# Designing a minibinder against the heme-degrading monooxygenase HmoA

The target was HmoA, a heme-degrading monooxygenase from Paenibacillus; the sequence used may represent one domain of the protein.

Target sequence: MILEAATLYIKPGAINDFESVFRSAYGIISKMQGYLGHELYKCIENKDEYILLIRWNAIHDRSIGLRHSPEYKEWNALLQPFYDPQPEVKHYIDIPVEGREYEREKRMNKDE

The site spanned target strand residues, including Ile2, Val89, His91 and Ile93, and loops carrying Arg67 and the stretch from Asp84 to Pro87. Tyr72 and Gln80 lay in helices alongside.

Starting binder, 64 residues: NAEEEKAARLRRLRRQAARLKKQIAYLREHGAEIVDEETVLDIIDFKQGKLADTYARIRKVEAQ

Structure prediction before any mutation:
């Protein structure tokens, strides 16, 4: 599994339109080969910033779904007008972990 | 003003292009240490597309 993480910077005053258009674009991205799911999170510290997380099947054919696909081009064309600057995009692999690290980390921070 | 705004946009775009070039170079040299080679090539191809788009945007801004 490959996690694609895109930091999105939305033009001032375009937030509501962006979120509405993003929701309508689900049918485009969900049809892409290798797609496993996505999540959009709004940054608490910066009102015009989001992180988009997309999960891809790394074992799938010759693409993680982003290269030259008509669906990617359509999705990109729909969302690109909202971005300033262009998104920062990185790709991550999952590292197997044991236990509930987030819960243990939160308890440790509280005890300090 | 418009001239300062144009210069700021160009600086951001050129910085993004430099980051993309660095990432591509790192992936070519070290990417297969992390993931299979086919996945590395797919990510490189994606970033090359982003780099080409970034250069196209720089040319548009310079022409304004």
């Amino acid at each position: 599994m490959i996690l694609e993480a895109a930091t999105l910077y939305i033009k001032p005053g375009a937030i509501n339109d962006f979120e509405s258009v993003f929701r309508s674009a689900y049918g485009i991205i969900s049809k892409m080969q290798g797609y496993l799911g996505h999540e959009l999170y709004k940054c608490i510290e910066n009102k015009d910033e989001y992180i988009l997380l997309i999960r891809w099947n790394a074992i799938h054919d010759r693409s993680i779904g982003l290269r030259h696909s008509p669906e990617y081009k359509e999705w990109n064309a729909l969302l690109q007008p909202f971005y300033d600057p262009q998104p920062e995009v990185k790709h991550y692999i999952d590292i197997p972990v044991e236990g509930r690290e987030y819960e243990r980390e939160k308890r440790m921070n509280k005890d300090e | 003003n418009a001239e300062e705004e144009k210069a700021a946009r160009l600086r951001r775009l050129r910085r993004q292009a430099a980051r993309l070039k660095k990432q591509i170079a790192y992936l070519r040299e070290h990417g297969a240490e992390i993931v299979d080679e086919e996945t590395v090539l797919d990510i490189i191809d994606f970033k090359q597309g982003k780099l080409a788009d970034t250069y196209a945007r720089i040319r548009k801004v310079e022409a304004q």

The binder met this site with two helices. Every structure and binding outcome described here was predicted by computer, and none was measured. Each round made substitutions in the best binder so far, called the reference, and was compared with it.

## 1. T39I+R57F

Predicted binding was essentially unchanged by T39I+R57F. In the binder's second helix, Ile39 kept threonine's contact with target Ile2 and added Ala58. Phe57 still lay against target Gln86 but could not make arginine's hydrogen bond to Gln80. The starting design remained the reference.

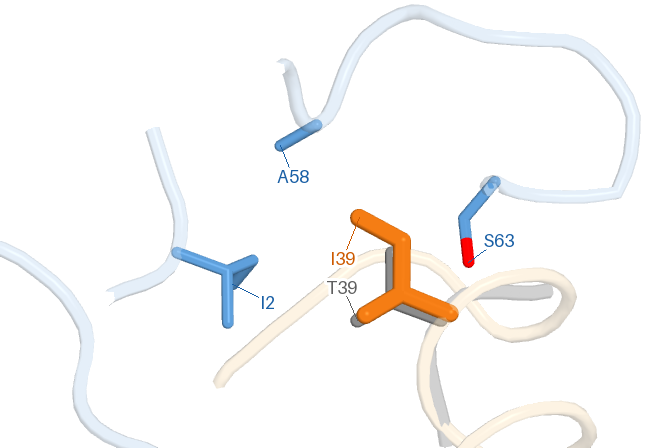
T39I near target Ile2, Ala58 and Ser63, with the old side chain in gray, the new one in orange and target residues in blue. The close-ups each come from a single predicted structure, whose polar contacts are dashed; only those that persist from model to model count as bonds in the text.

## 2. V35M+F46V

With V35M+F46V, computed binding went down sharply. Binder Phe46, in the second helix, had nestled among target Leu66, Tyr72, Val89 and His91, whereas loop residue Val35 only grazed Ile2 and Ile93. The variant could not be placed reliably. Losing the aromatic ring was the likelier cause, although the substitutions were not separated.

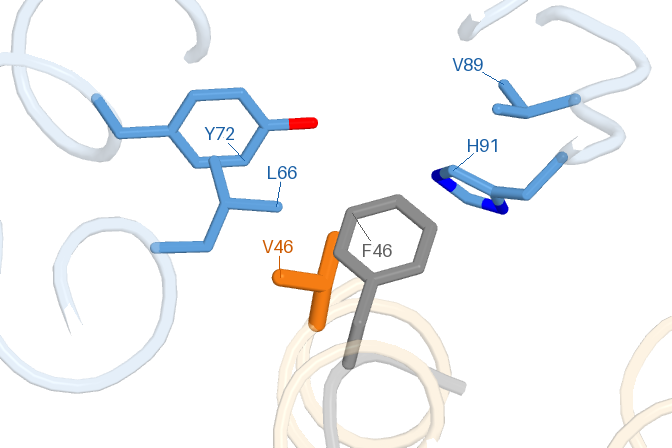
F46V with target Leu66, Tyr72, Val89 and His91.

## 3. E38A+I43V+D53L

The combination E38A+I43V+D53L was predicted to be deleterious. Of these second-helix residues, only Ile43 had made a firm contact, with target His91. Valine is one carbon shorter and may have filled that space poorly, but without a dependable model of the complex, the cause stayed uncertain.

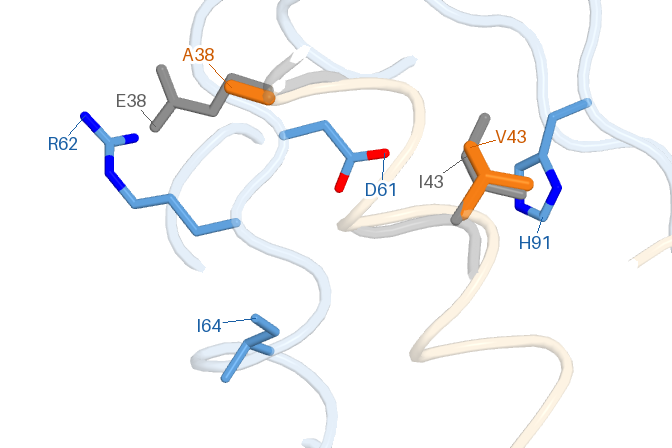
I43V and E38A near target Asp61, Arg62, Ile64 and His91.

## 4. I43Y

On its own, I43Y was predicted to diminish binding. Again the binder took up no well-defined position. Tyrosine is larger and flatter than isoleucine, so the space beside target His91 may not have accommodated it.

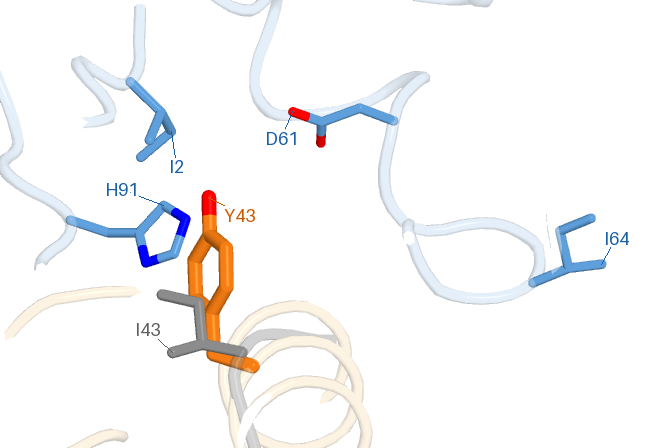
I43Y with target Ile2, Asp61, Ile64 and His91.

## 5. Q16S

Q16S was predicted to be neutral. Gln16, in the binder's first helix, had only brushed target Gln86 and Pro87, and serine made no lasting contact, so little was at stake. The reference stayed as it was.

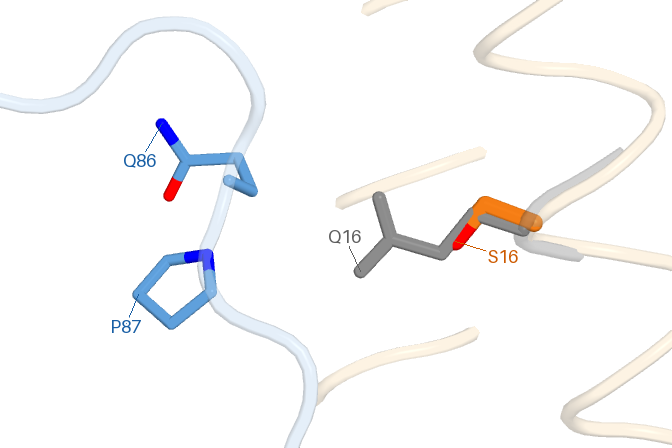
Q16S beside target Gln86 and Pro87.

## 6. F46W+K50Y+R57F

Computed binding went up with F46W+K50Y+R57F, and this design became the reference. Binder Trp46 retained target Val89 and His91, exchanging Leu66 and Tyr72 for Arg67. Where Lys50 had made only glancing contacts, Tyr50 rested against target Arg67 and hydrogen-bonded to the Pro87 backbone. Phe57 lost the hydrogen bond to target Gln80 and touched the surface lightly.

Elsewhere, binder Asp53 gained a salt bridge with target Arg67, and binder Arg12 met Pro85. Aromatic rings pair well with arginine's flat, charged end, so enclosing Arg67 plausibly helped, though no single substitution could be credited.

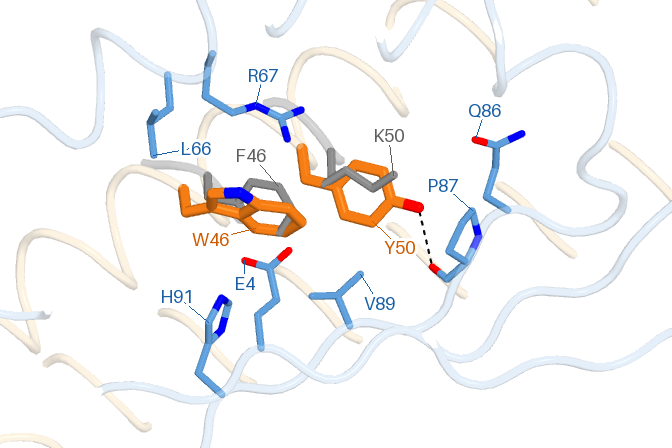
F46W and K50Y among target Leu66, Arg67, Pro87, Val89 and His91.

## 7. R12Y+L13K

R12Y+L13K reduced predicted binding. In the binder's first helix, Tyr12 preserved the contact with target Pro85 and hydrogen-bonded to the Gln86 backbone, but arginine's salt bridge with Asp84 disappeared. Binder position 13 skimmed Gln86 both before and after, making the lost charge pair the more likely explanation.

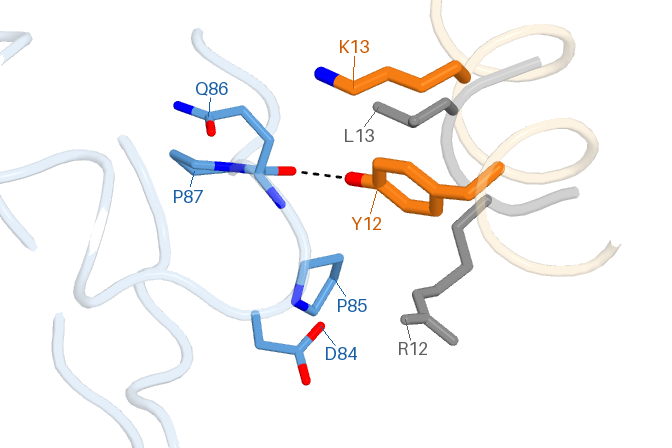
R12Y and L13K alongside target Asp84, Pro85, Gln86 and Pro87.

## 8. Y50E

Y50E sent computed binding down. Binder Glu50 touched target Val89, giving up tyrosine's contact with Arg67 and its hydrogen bond to Pro87. Binder Trp46 also traded Val89 for Tyr72, and binder Gln16 picked up a hydrogen bond to the Pro87 backbone. Despite its opposite charge, glutamate formed no salt bridge with Arg67, suggesting that tyrosine's ring and hydroxyl suited this spot better.

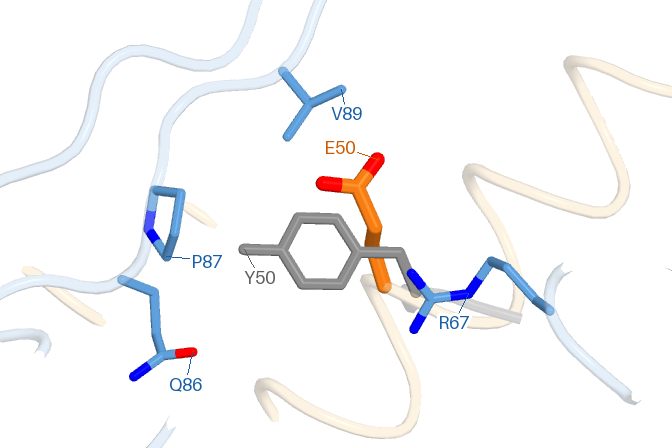
Y50E with target Arg67, Gln86, Pro87 and Val89.

## 9. Q16M+W46F

Predicted binding was reduced by Q16M+W46F. Binder Met16 lay against target Gln86, as glutamine had. Phe46 kept tryptophan's three target partners and added Leu66, while binder Tyr50 gained Gln86 and Val89 and Arg12 lost Pro85. Tryptophan's broader ring may have fitted better, but the contacts offered no clear explanation.

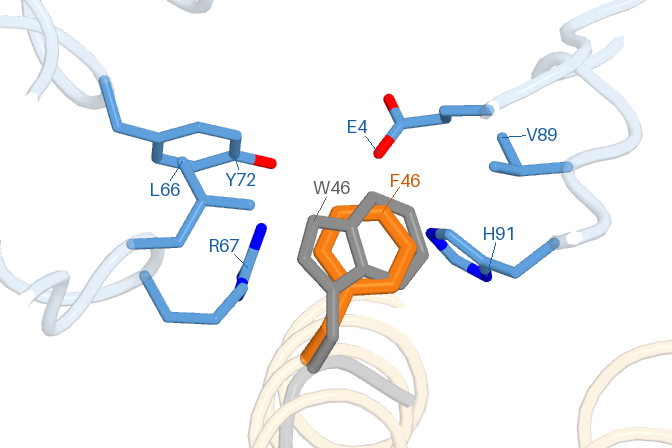
W46F near target Leu66, Arg67, Tyr72, Val89 and His91.

## 10. D53W

The single substitution D53W was predicted to be deleterious. Binder Trp53 leaned on target Asn76 in place of the salt bridge to Arg67. Binder Asp45 took over that charge pairing, but Trp46 lost Arg67 and Val89 while gaining target Trp56. The bulky side chain seemed to have unsettled the arrangement around Arg67.

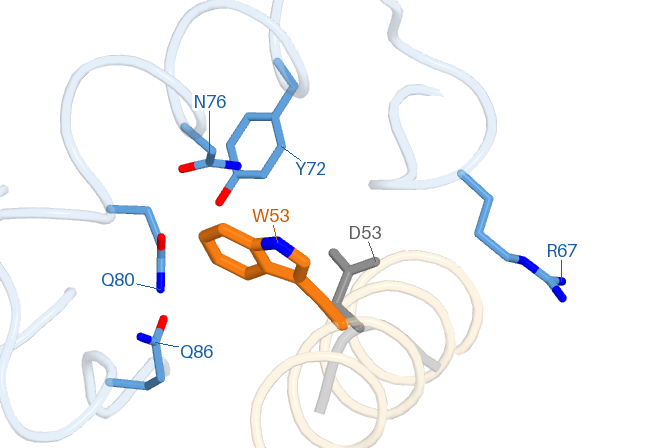
D53W with target Arg67, Tyr72, Asn76, Gln80 and Gln86.

## 11. E38A

E38A left predicted binding about the same. Binder Glu38 had sat near the similarly charged target Asp61, and alanine made no persistent contact. Any repulsion it relieved was apparently minor, and the substitution was not carried forward.

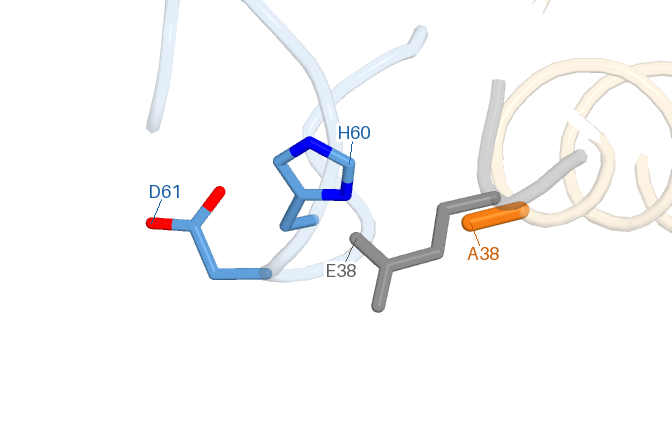
E38A near target His60 and Asp61.

## 12. D42N+I43W

D42N+I43W was predicted to diminish binding greatly, and no trustworthy binding arrangement emerged. Binder Asp42 had only skirted target Ala58, His60 and Ser63, while Ile43 had pressed against His91. Crowding by tryptophan would be consistent with round 4, although the charge lost at position 42 could also have contributed.

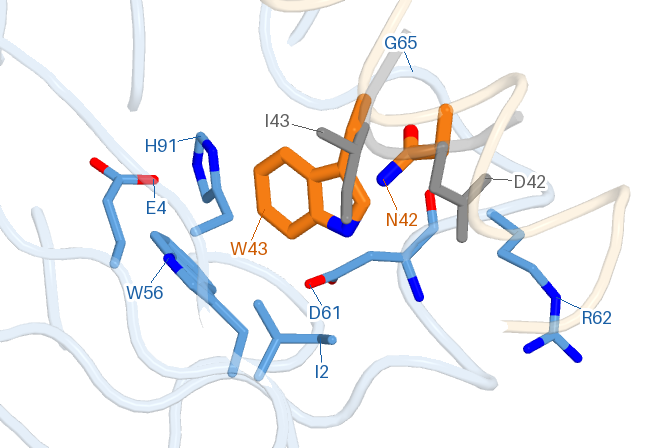
D42N and I43W near target Ile2, Trp56, Asp61, Arg62 and His91.

## 13. T39I+T54I

T39I+T54I was predicted to boost binding and became the new reference. Binder Ile39 again added target Ala58 to its Ile2 contact. Further along the second helix, Ile54 reached target Gln86, where threonine had had no regular partner. Binder Gln16 gained hydrogen bonds to the Gln86 and Pro87 backbones, and Arg12 left Pro85. Extra nonpolar contact may have helped, but neither substitution was tried alone, and T39I had been part of a neutral pair in round 1.

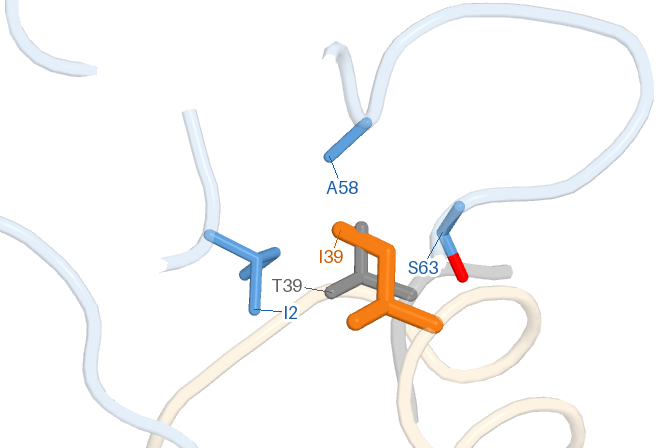
T39I beside target Ile2, Ala58 and Ser63.

## 14. I43D+G49A+Y50E

Computed binding went down steeply with I43D+G49A+Y50E. Binder Asp43 stayed against target His91 and added a hydrogen bond, and Ala49 met Arg67. Glu50, however, lost tyrosine's interactions with Arg67 and the Pro87 backbone, and binder Asp42 moved from target Ser63 to Arg62. Y50E had already lowered predicted binding by itself; burying a charge at position 43 may have added to the cost.

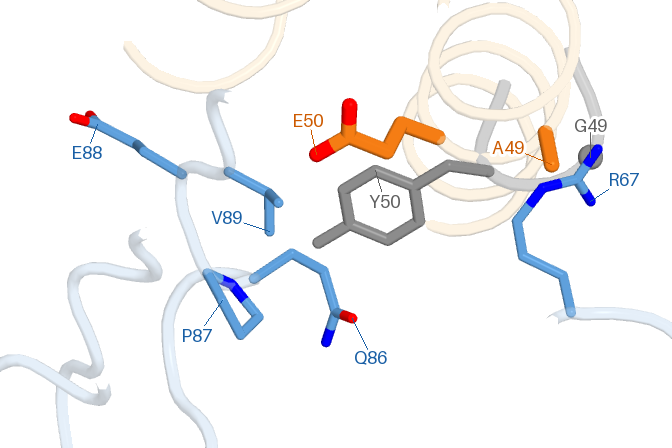
Y50E and G49A with target Arg67, Gln86, Pro87, Glu88 and Val89.

## 15. Q16S

In this reference, Q16S was predicted to be beneficial, and it was kept. Binder Gln16 had hydrogen-bonded to target Glu88 and the backbones of Gln86 and Pro87, whereas serine scarcely reached Gln86. Binder Arg12 regained target Pro85 and Arg19 settled against Glu88, while Ile54 left Gln86.

The smaller side chain may have made room for the arginines, though the contacts did not establish this. The contrast with round 5 showed that a substitution's predicted effect can depend on the rest of the binder.

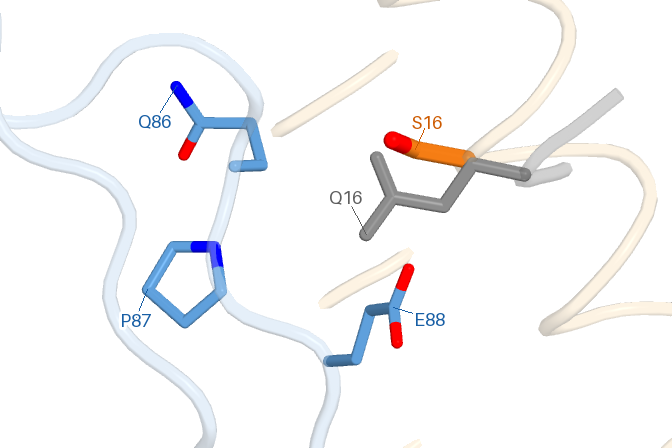
Q16S near target Gln86, Pro87 and Glu88.

## 16. F57D

F57D reduced predicted binding. Binder Phe57 had by now been lying against target Gln80 and Gln86, but aspartate made only faint contact with Gln86. A short, charged side chain probably could not cover the two glutamines as the ring had.

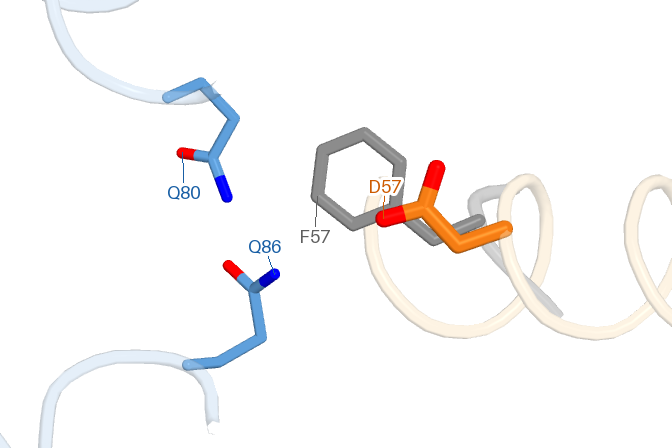
F57D with target Gln80 and Gln86.

## The final design and what HmoA favored

The best design came from round 15 and carried Q16S+T39I+F46W+K50Y+T54I+R57F. Its interface was modelled with confidence, and its predicted binding was greatly improved over the start.

Final sequence: NAEEEKAARLRRLRRSAARLKKQIAYLREHGAEIVDEEIVLDIIDWKQGYLADIYAFIRKVEAQ

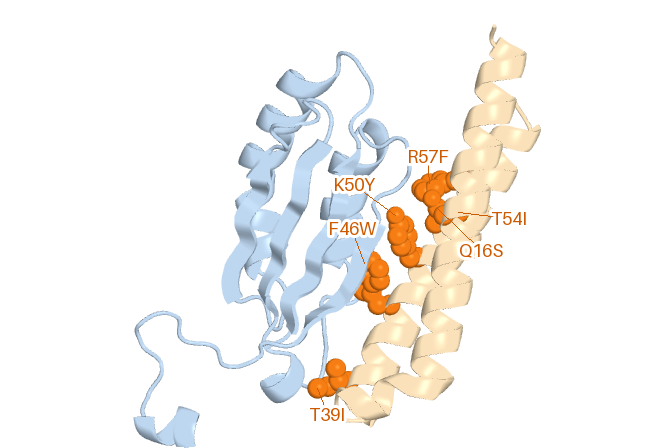
The whole final complex, with the target in pale blue, the binder in pale orange and side chains that differ from the start as orange spheres.

The predictions favored an interface centered on the binder's second helix. A large aromatic, Trp46, met target Ile64, Arg67, Val89 and His91. Binder Tyr50 and Asp53 engaged Arg67 through ring contact and a salt bridge, while Tyr50 and Lys47 hydrogen-bonded to the target backbone at Pro87 and Val89, respectively. Branched nonpolar side chains covered the strands: binder Ile43 on target His91, Ile39 on Ile2, and Ile34 and Val35 on Ile93.

Toward the edges, the models favored binder Arg12 and Arg19 opposite target Asp84 and Glu88, a small serine at position 16, and a long or aromatic side chain at 57 against target Gln80 and Gln86. They argued most directly against binder Tyr43, Glu50, Trp53 and Asp57. Evidence from combined substitutions also discouraged shrinking the ring at 46, removing the charge at 12, or making any of the other tested replacements for Ile43.